# A nanobody against an HTH cro/C1-type domain-containing protein

Target sequence: MSVLKNRLKEHRSARNLTQADLAVMAQVSRKTINTIENEVFIPSTLLALSLARVLDVKVEDLFYLEET

Starting nanobody (VHH): QVQLVESGGGLVQPGGSLRLSCAASGSISGFLIMGWYRQAPGEQRESVASMLGDVPRLYADSVKGRFTISRDNAKNTVALQMNSLKPEDTAVYYCHALRRVGLSYERYWGQGTQVTVSS

Modelled complex:
């Protein structure tokens, strides 16, 4: 069974962006960013690609699978 | 260096209105994000309203329908129209801006302006 993990907080923080700033750029709520970072919400493919684009990284740099 | 200066704060009765303005010493057309944060005593600073370029993008749930953010590049200002004010809106309001620098962002804050909503 695979679990989705992310490095979103790391990439966001490296760019001096708050959750609110990233939410503005990605056109979502701040809560959405927070719940993704805390692994409460699994983003859609569209949202995951949008976040990668906003942060100028590959989607695989942000999201990866971990086996349980 | 860019400086942000807020104005328009004050004391107002519940249900009243205020209009905050933020003047920049440099051109605001170069900022990717501009907006407003607020901080009540003993609380963390929270985002109130933000623009991406010239487009309003985010309002806190507690202010939706009551506050309107706008930008005037000719006057080099960002404004926050605050209607139907509640005591819970009492806070110091800060103008906020982000400019892209390389692969990161520079963040600018104003000094803050006090808004007090009380009978």
């Amino acid at each position: 069974m695979s679990v989705l993990k992310n490095r979103l907080k790391e990439h966001r923080s490296a760019r001096n962006l708050t959750q609110a700033d990233l939410a503005v750029m990605a056109q979502v709520s701040r809560k959405t960013i927070n719940t993704i970072e805390n692994e409460v919400f699994i983003p859609s493919t569209l949202l995951a690609l949008s976040l990668a684009r906003v942060l100028d990284v590959k989607v695989e740099d942000l999201f990866y699978l971990e086996e349980t | 260096q860019v400086q942000l200066v807020e104005s328009g704060g004050g004391l107002v009765q519940p249900g009243g209105s205020l209009r905050l303005s933020c003047a920049a010493s440099g051109s605001i057309s170069g900022f990717l994000i501009m907006g407003w944060y607020r901080q009540a005593p003993g609380e963390q600073r929270e985002s109130v309203a933000s623009m991406l370029g010239d487009v309003p993008r985010l309002y806190a749930d507690s202010v939706k329908g009551r506050f309107t953010i706008s930008r005037d590049n000719a006057k080099n200002t960002v404004a926050l129209q605050m209607n139907s004010l509640k005591p819970e809106d009492t806070a110091v309001y800060y103008c906020h801006a982000l400019r892209r620098v390389g692969l990161s962002y520079e963040r600018y804050w104003g000094q803050g302006t006090q808004v007090t909503v009380s009978s």

The site on the target runs from Ala14 to Val28. It combines a helical face bearing Asp21, Val24 and Met25 with a helix end and loop formed by Arg15, Asn16 and Leu17. In the starting nanobody, CDR1 and CDR2 cover Val24 and Met25 with mostly hydrophobic side chains, while CDR3 hydrogen bonds to Arg15 and Asn16 and forms a salt bridge from its Arg107 to Asp21. Numbering is sequential along each chain and follows no antibody scheme.

Every structure and outcome here comes from computer prediction, with nothing measured in a lab. All mutations are in the nanobody, and each round is compared with the baseline, the best design up to that point.

## The CDR2 edge

Problem: In round 1, what does p.Leu58Ile do in CDR2?

Solution: Predicted affinity is essentially unchanged, and the baseline stays. Isoleucine lies against the target's Val24 as leucine does. The two are equally large and hydrophobic, and this contact seems indifferent to where the side chain branches.

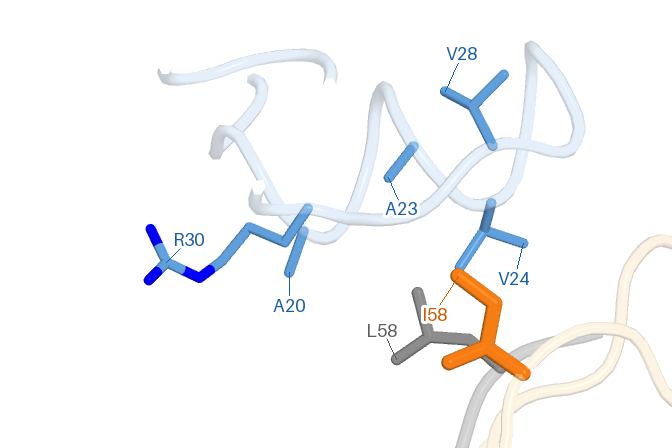
p.Leu58Ile near Ala23, Val24 and Val28, with the old side chain in gray, the new one in orange and target residues in blue. These views use one predicted model apiece and draw its polar contacts as dashes; the text follows the consensus of the predictions, so the two can differ.

Problem: Round 2 brings p.Pro56Ala to the same loop. How does it fare?

Solution: The modelled interface improves, and Ala56 enters the baseline. Proline makes no lasting contact, whereas alanine rests against the target's Gln27, and the nanobody's Arg57 gives up its packing with Val24 and Gln27. Removing the proline ring may let the loop settle differently against the target.

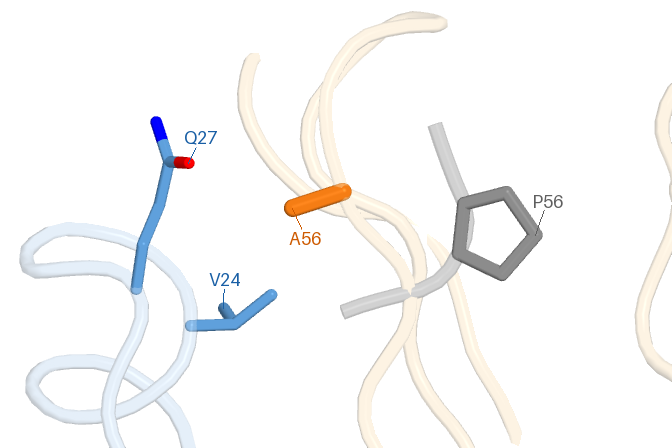
p.Pro56Ala beside target Val24 and Gln27, with the old binder laid onto the new pose.

## The loops facing Arg15 and Asp21

Problem: What happens when round 3 combines p.Ile33Arg, p.Ser50Ile, p.Ser104His and p.Tyr105Leu?

Solution: Predicted binding is far weaker, and the set is dropped. No reliable pose emerges, so new contacts cannot be read. In the baseline, Ile33 covers the target's Asp21, Val24 and Met25, Ser50 grazes Val24, and Ser104 and Tyr105 hydrogen bond to the Arg15 backbone. A long, charged arginine may fit poorly in the isoleucine's place, but any of the four could be responsible.

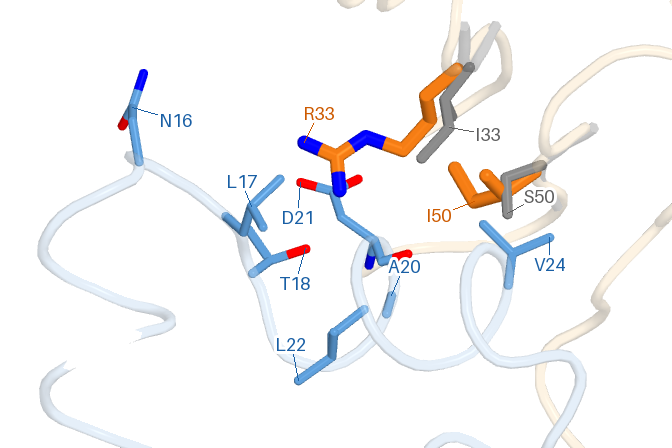
p.Ile33Arg and p.Ser50Ile laid onto the earlier pose, near target Ala20, Asp21 and Val24.

Problem: Round 4 tries p.Leu98Phe alone. What is the effect in CDR3?

Solution: The mutation is computed to be strongly unfavorable and is not kept. Leu98 sits against the target's Asp21, and with phenylalanine the complex cannot be placed with confidence. Both side chains are hydrophobic, so the likely difficulty is shape: a broad, rigid ring may not fit where leucine does.

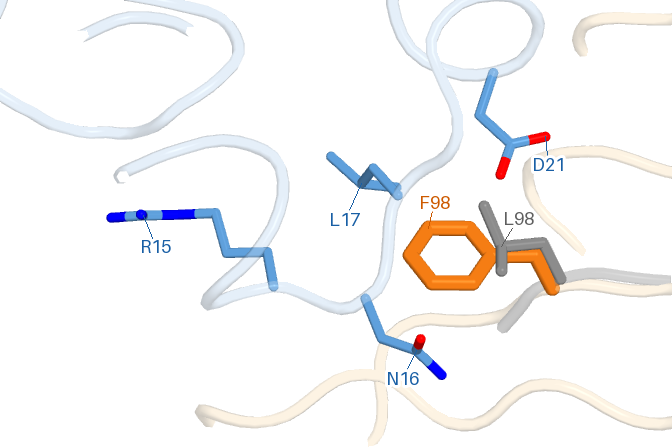
p.Leu98Phe with target Arg15, Asn16, Leu17 and Asp21.

Problem: How does p.Ser104Thr compare with the baseline in round 5?

Solution: The modelled interface is about as good as before, so Ser104 stays. Threonine also touches the target's Arg15 and hydrogen bonds to its backbone. The hydroxyl is preserved, and the extra methyl appears to add little.

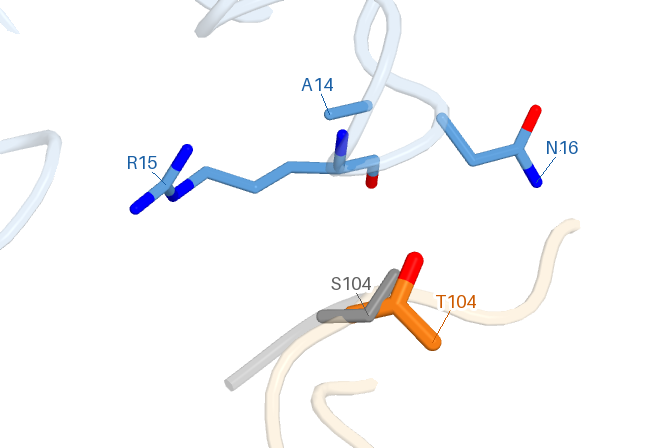
p.Ser104Thr beside target Ala14, Arg15 and Asn16.

Problem: Round 6 pairs p.Ile33Glu with p.Tyr105Trp. What follows?

Solution: Predicted affinity is much lower, and neither is kept. The variant has no dependable pose. Glutamate would bring a negative charge close to the target's Asp21 and remove hydrophobic cover from Val24 and Met25, while tryptophan adds bulk where Tyr105 meets Arg15 and Leu17. Either could be costly.

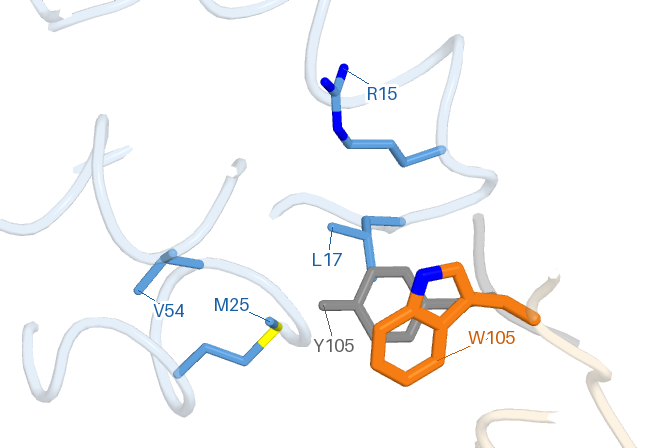
p.Tyr105Trp laid onto the earlier pose, near target Arg15, Leu17 and Met25.

Problem: What does p.Tyr105His do by itself in round 7?

Solution: Predicted binding is stronger, and His105 joins the baseline. Like tyrosine, it hydrogen bonds through its main chain to the target's Arg15 and Asn16 and leans on Leu17. It trades packing against Arg15 for a side-chain hydrogen bond to that residue's backbone. The smaller ring probably puts a nitrogen where it can reach the exposed backbone at the helix end.

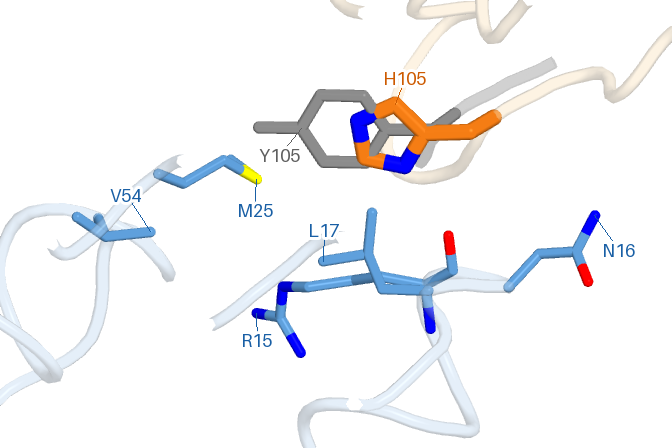
p.Tyr105His with target Arg15, Asn16 and Leu17.

Problem: Round 8 introduces p.His96Tyr and p.Val101Glu, both in CDR3. How do they fare?

Solution: The pair is computed to be favorable, and both are carried forward. His96 only brushes the target's Asp21, whereas the longer tyrosine lies against it and forms a hydrogen bond, a natural role for a hydroxyl facing a carboxylate. The nanobody's Arg107 also gains a hydrogen bond to Asn16. Position 101 has no stable contact before or after, which points toward Tyr96, although this round does not separate them.

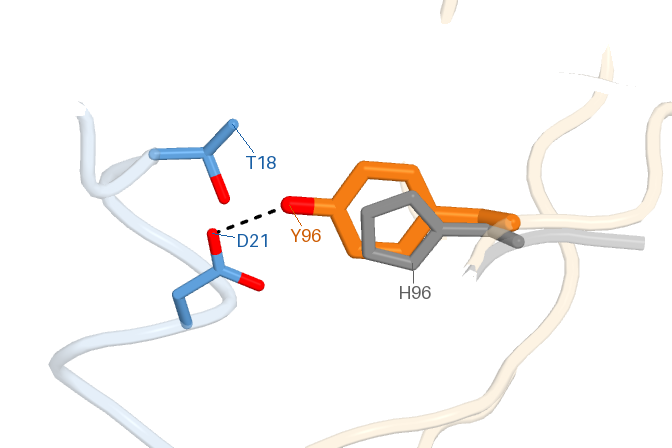
p.His96Tyr beside target Thr18 and Asp21.

## The helical face and its rim

Problem: What comes of p.Leu32Val, p.Leu58Glu, p.Tyr96Ser and p.Leu98Glu in round 9?

Solution: The modelled interface deteriorates severely, and the baseline stands. No trustworthy pose is found. The mutations shorten the side chain touching the target's Met25, put a charge by Ala23 and Val24, remove tyrosine's reach to Asp21 and set an acid beside that aspartate. Each is a plausible liability, and their shares are unknown.

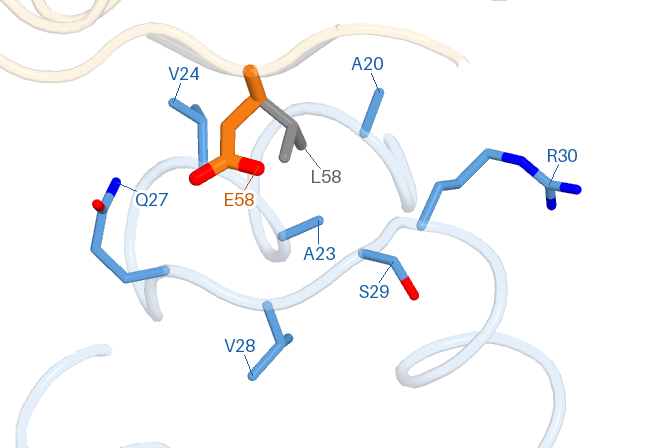
p.Leu58Glu laid onto the earlier pose, near target Ala23, Val24 and Val28.

Problem: Round 10 restores two starting residues through p.Ala56Pro and p.Glu101Val. Does it matter?

Solution: Predicted affinity holds about level, so Ala56 and Glu101 remain. Proline loses alanine's faint touch on the target's Val24 and Gln27, but the nanobody's Arg57 regains its packing on both, and Leu58 reaches Val28. Position 101 still makes no regular contact. CDR2 seems to have two comparable arrangements in this background, and the result fits Tyr96 being the more important mutation of round 8.

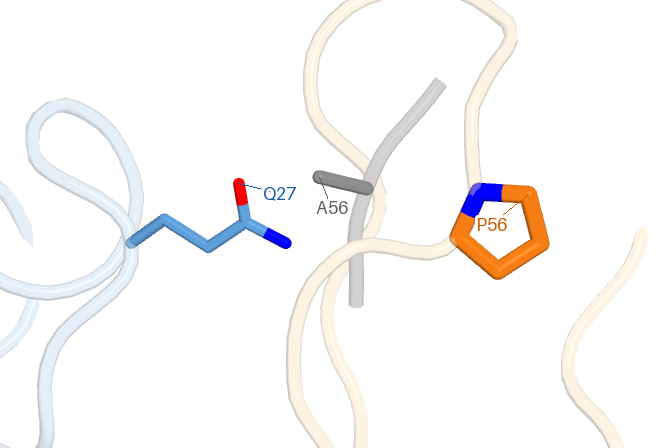
p.Ala56Pro beside target Gln27.

Problem: How does CDR2 respond to p.Ser50Glu in round 11?

Solution: Predicted binding is much weaker, and the mutation is discarded. Serine lightly touches the target's Val24. Glutamate finds no steady partner, and the nanobody's Leu52 loses its contact with Met25. A charged group at the margin of this hydrophobic patch may disturb the packing nearby.

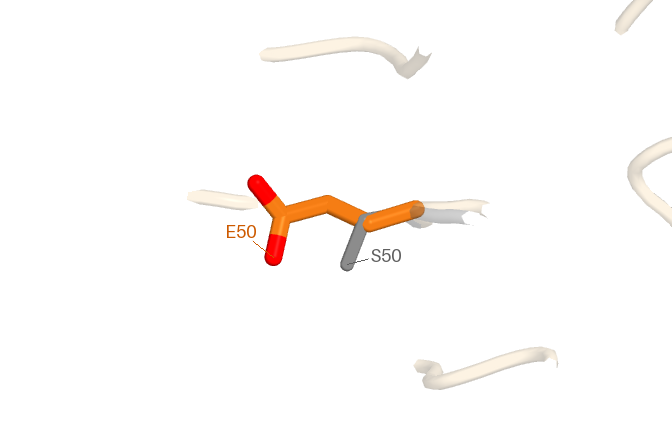
p.Ser50Glu with the old binder laid onto the new pose and no target residue close enough to draw.

Problem: Round 12 applies p.Tyr96His, p.Leu98Met, p.Leu103Glu and p.His105Glu to CDR3. What results?

Solution: Together they are computed to be highly unfavorable, and none is retained. The pose becomes too uncertain to interpret. Tyr96 and Leu98 normally meet the target's Asp21, Leu103 skims Arg15, and the His105 ring bonds to the Arg15 backbone. A charged glutamate could not donate a hydrogen bond as histidine can, though that is only one possible cause.

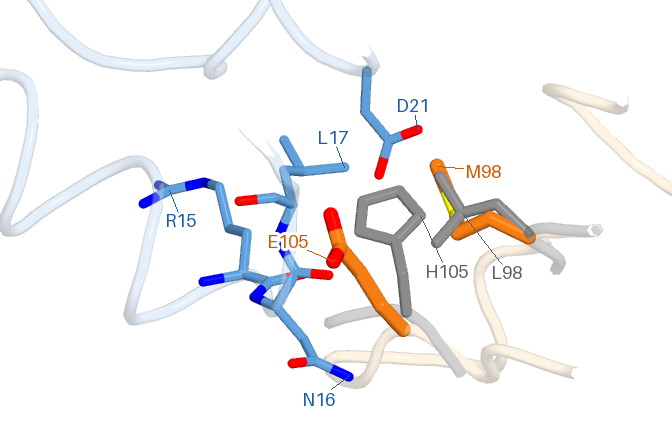
p.His105Glu and p.Leu98Met laid onto the earlier pose, near target Arg15, Leu17 and Asp21.

Problem: What do p.Leu52Tyr, p.Ala56Ile, p.Tyr96Phe and p.Leu98His do in round 13?

Solution: Predicted affinity is far lower, leaving the baseline as it is. The model gives no convincing placement. Larger side chains replace those near the target's Met25 and Gln27, phenylalanine lacks the hydroxyl for bonding to Asp21, and a ring replaces Leu98, as in round 4. Crowding and a lost hydrogen bond are reasonable suspects, but no mutation is isolated.

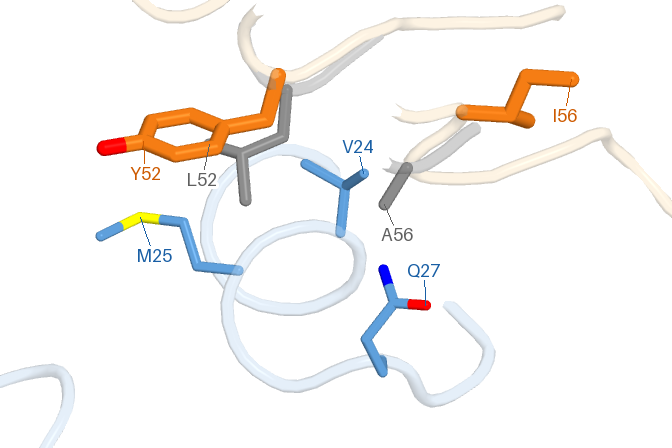
p.Leu52Tyr and p.Ala56Ile laid onto the earlier pose, near target Val24, Met25 and Gln27.

## The Val24 and Arg15 flanks

Problem: Round 14 exchanges one basic residue for another with p.Arg57Lys. What changes?

Solution: The mutation is computed to be roughly neutral and is not adopted. Arginine only grazes the target's Val24 in this baseline, and lysine grazes Val24 and Gln27. With such light contact, the choice between them seems to matter little.

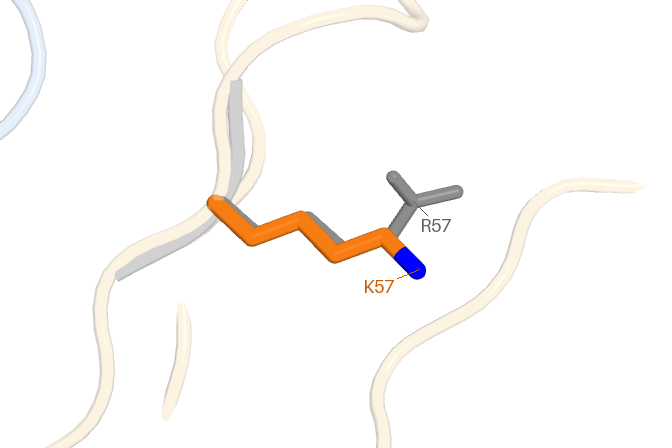
p.Arg57Lys, with no target residue close enough to draw.

Problem: How does round 15 fare with p.Ala56Pro, p.Leu58Gly, p.Tyr96His and p.His105Phe?

Solution: The modelled interface deteriorates sharply, and the set is rejected. Pro56 makes no stable contact, Gly58 loses leucine's packing with the target's Ala23 and Val24, and His96 no longer bonds to Asp21. Phe105 keeps the main-chain bond to Arg15 and lies against Arg15, Leu17 and Met25, but loses the side-chain bond to Arg15 and the bond to Asn16. The nanobody's Arg107 also loses a bond to Asn16, while Arg57 gains one to Gln27. The new contacts apparently cannot offset the combined losses.

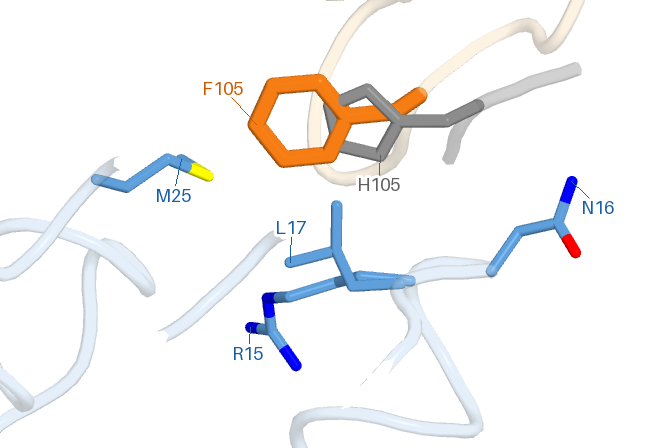
p.His105Phe with target Arg15, Asn16, Leu17 and Met25.

Problem: What is the effect of p.Ser50Asp in round 16?

Solution: Predicted binding is far weaker, so Ser50 stays. The light touch on the target's Val24 disappears, and the nanobody takes a different pose. Since both aspartate and glutamate fare poorly here, negative charge is a likelier cause than length alone.

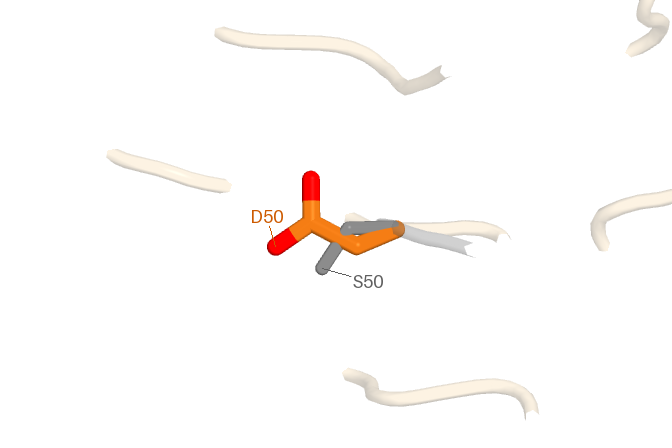
p.Ser50Asp with the old binder laid onto the new pose and no target residue close enough to draw.

Problem: Round 17 combines p.Met34Val, p.Val55Thr, p.Arg57Lys and p.Ser104Thr. How do they act together?

Solution: Predicted affinity is higher, and all four enter the baseline. Positions 34 and 55 have no steady contact before or after. Lys57 brushes the target's Gln27, and Thr104 keeps the hydrogen bond to the Arg15 backbone while losing the packing there. These last two mutations are each neutral alone in earlier rounds, and the contacts do not explain the gain.

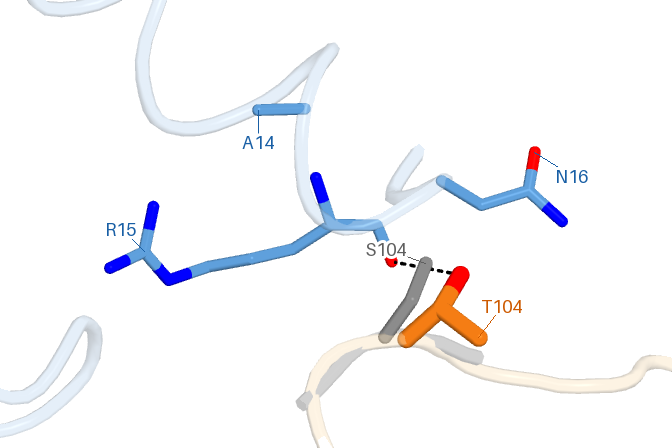
p.Ser104Thr beside target Ala14, Arg15 and Asn16.

Problem: What follows from p.Ala56Pro, p.Lys57Arg, p.Thr104Gly and p.His105Tyr in round 18?

Solution: The combination is computed to be very unfavorable and is set aside. Pro56 loses a faint contact with the target's Gln27, but Arg57 lies against Val24 and Gln27 and hydrogen bonds to the latter, and the nanobody's Arg107 reaches Thr18. Meanwhile, Gly104 and Tyr105 both lack their predecessors' side-chain bonds to the Arg15 backbone. Given the neutral results of rounds 10 and 14, the CDR3 losses are the likelier cause.

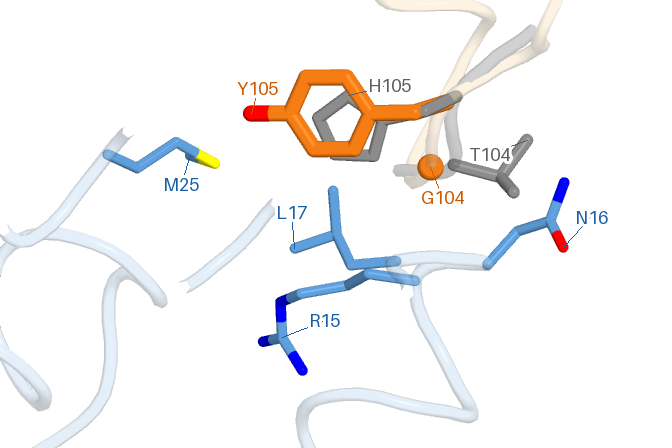
p.His105Tyr and p.Thr104Gly with target Arg15, Asn16 and Leu17.

Problem: Round 19 tests p.Leu98Phe on the current baseline. What does it do in this background?

Solution: The modelled interface again deteriorates greatly, and Leu98 is kept. Leucine rests against the target's Asp21, while the phenylalanine variant has no credible pose. The same result in two backgrounds supports a limit on size or shape at this position.

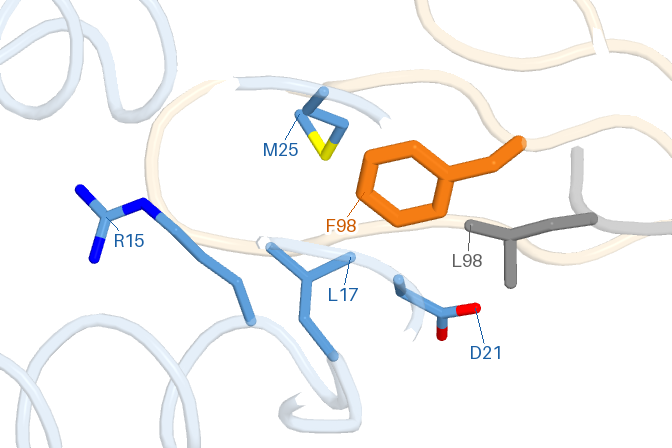
p.Leu98Phe with target Arg15, Leu17, Asp21 and Met25.

## The whole interface

The best design comes from round 17. Its interface is modelled with confidence, and its predicted binding is far stronger than that of the starting nanobody. It carries p.Met34Val, p.Val55Thr, p.Pro56Ala, p.Arg57Lys, p.His96Tyr, p.Val101Glu, p.Ser104Thr and p.Tyr105His.

Final nanobody: QVQLVESGGGLVQPGGSLRLSCAASGSISGFLIVGWYRQAPGEQRESVASMLGDTAKLYADSVKGRFTISRDNAKNTVALQMNSLKPEDTAVYYCYALRREGLTHERYWGQGTQVTVSS

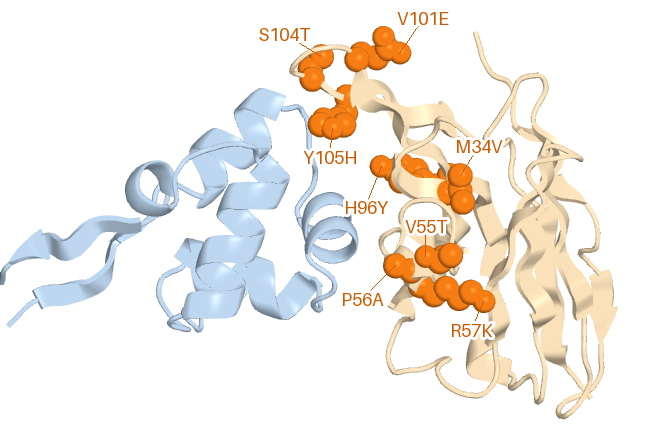
The final complex, with the target in pale blue, the binder in pale orange and side chains that differ from the start as orange spheres.

At the target's Arg15 and Asn16, the predictions favor hydrogen bonds to the backbone. Serine or threonine suits nanobody position 104, and histidine at 105 does better than tyrosine, bonding to Arg15 while still touching Leu17. Around the target's Asp21, they favor a tyrosine hydroxyl from position 96 and a compact leucine at 98. Arg107, never mutated here, supplies the salt bridge and also bonds to Asn16.

Over the target's Val24 and Met25, the favored designs keep aliphatic side chains at nanobody positions 32, 33, 52 and 58, with a small, uncharged serine at 50. The rim near Gln27 is more permissive: arginine and lysine are comparable at 57, and the advantage of alanine at 56 depends on the background.

The clearest things to avoid, in these predictions, are an acid at position 50 and phenylalanine at 98. Charges at 33, 58 or 98, and the loss of the side-chain hydrogen bonds from 96, 104 and 105 in combination, also accompany much weaker predicted binding, though that evidence comes from rounds with several mutations at once.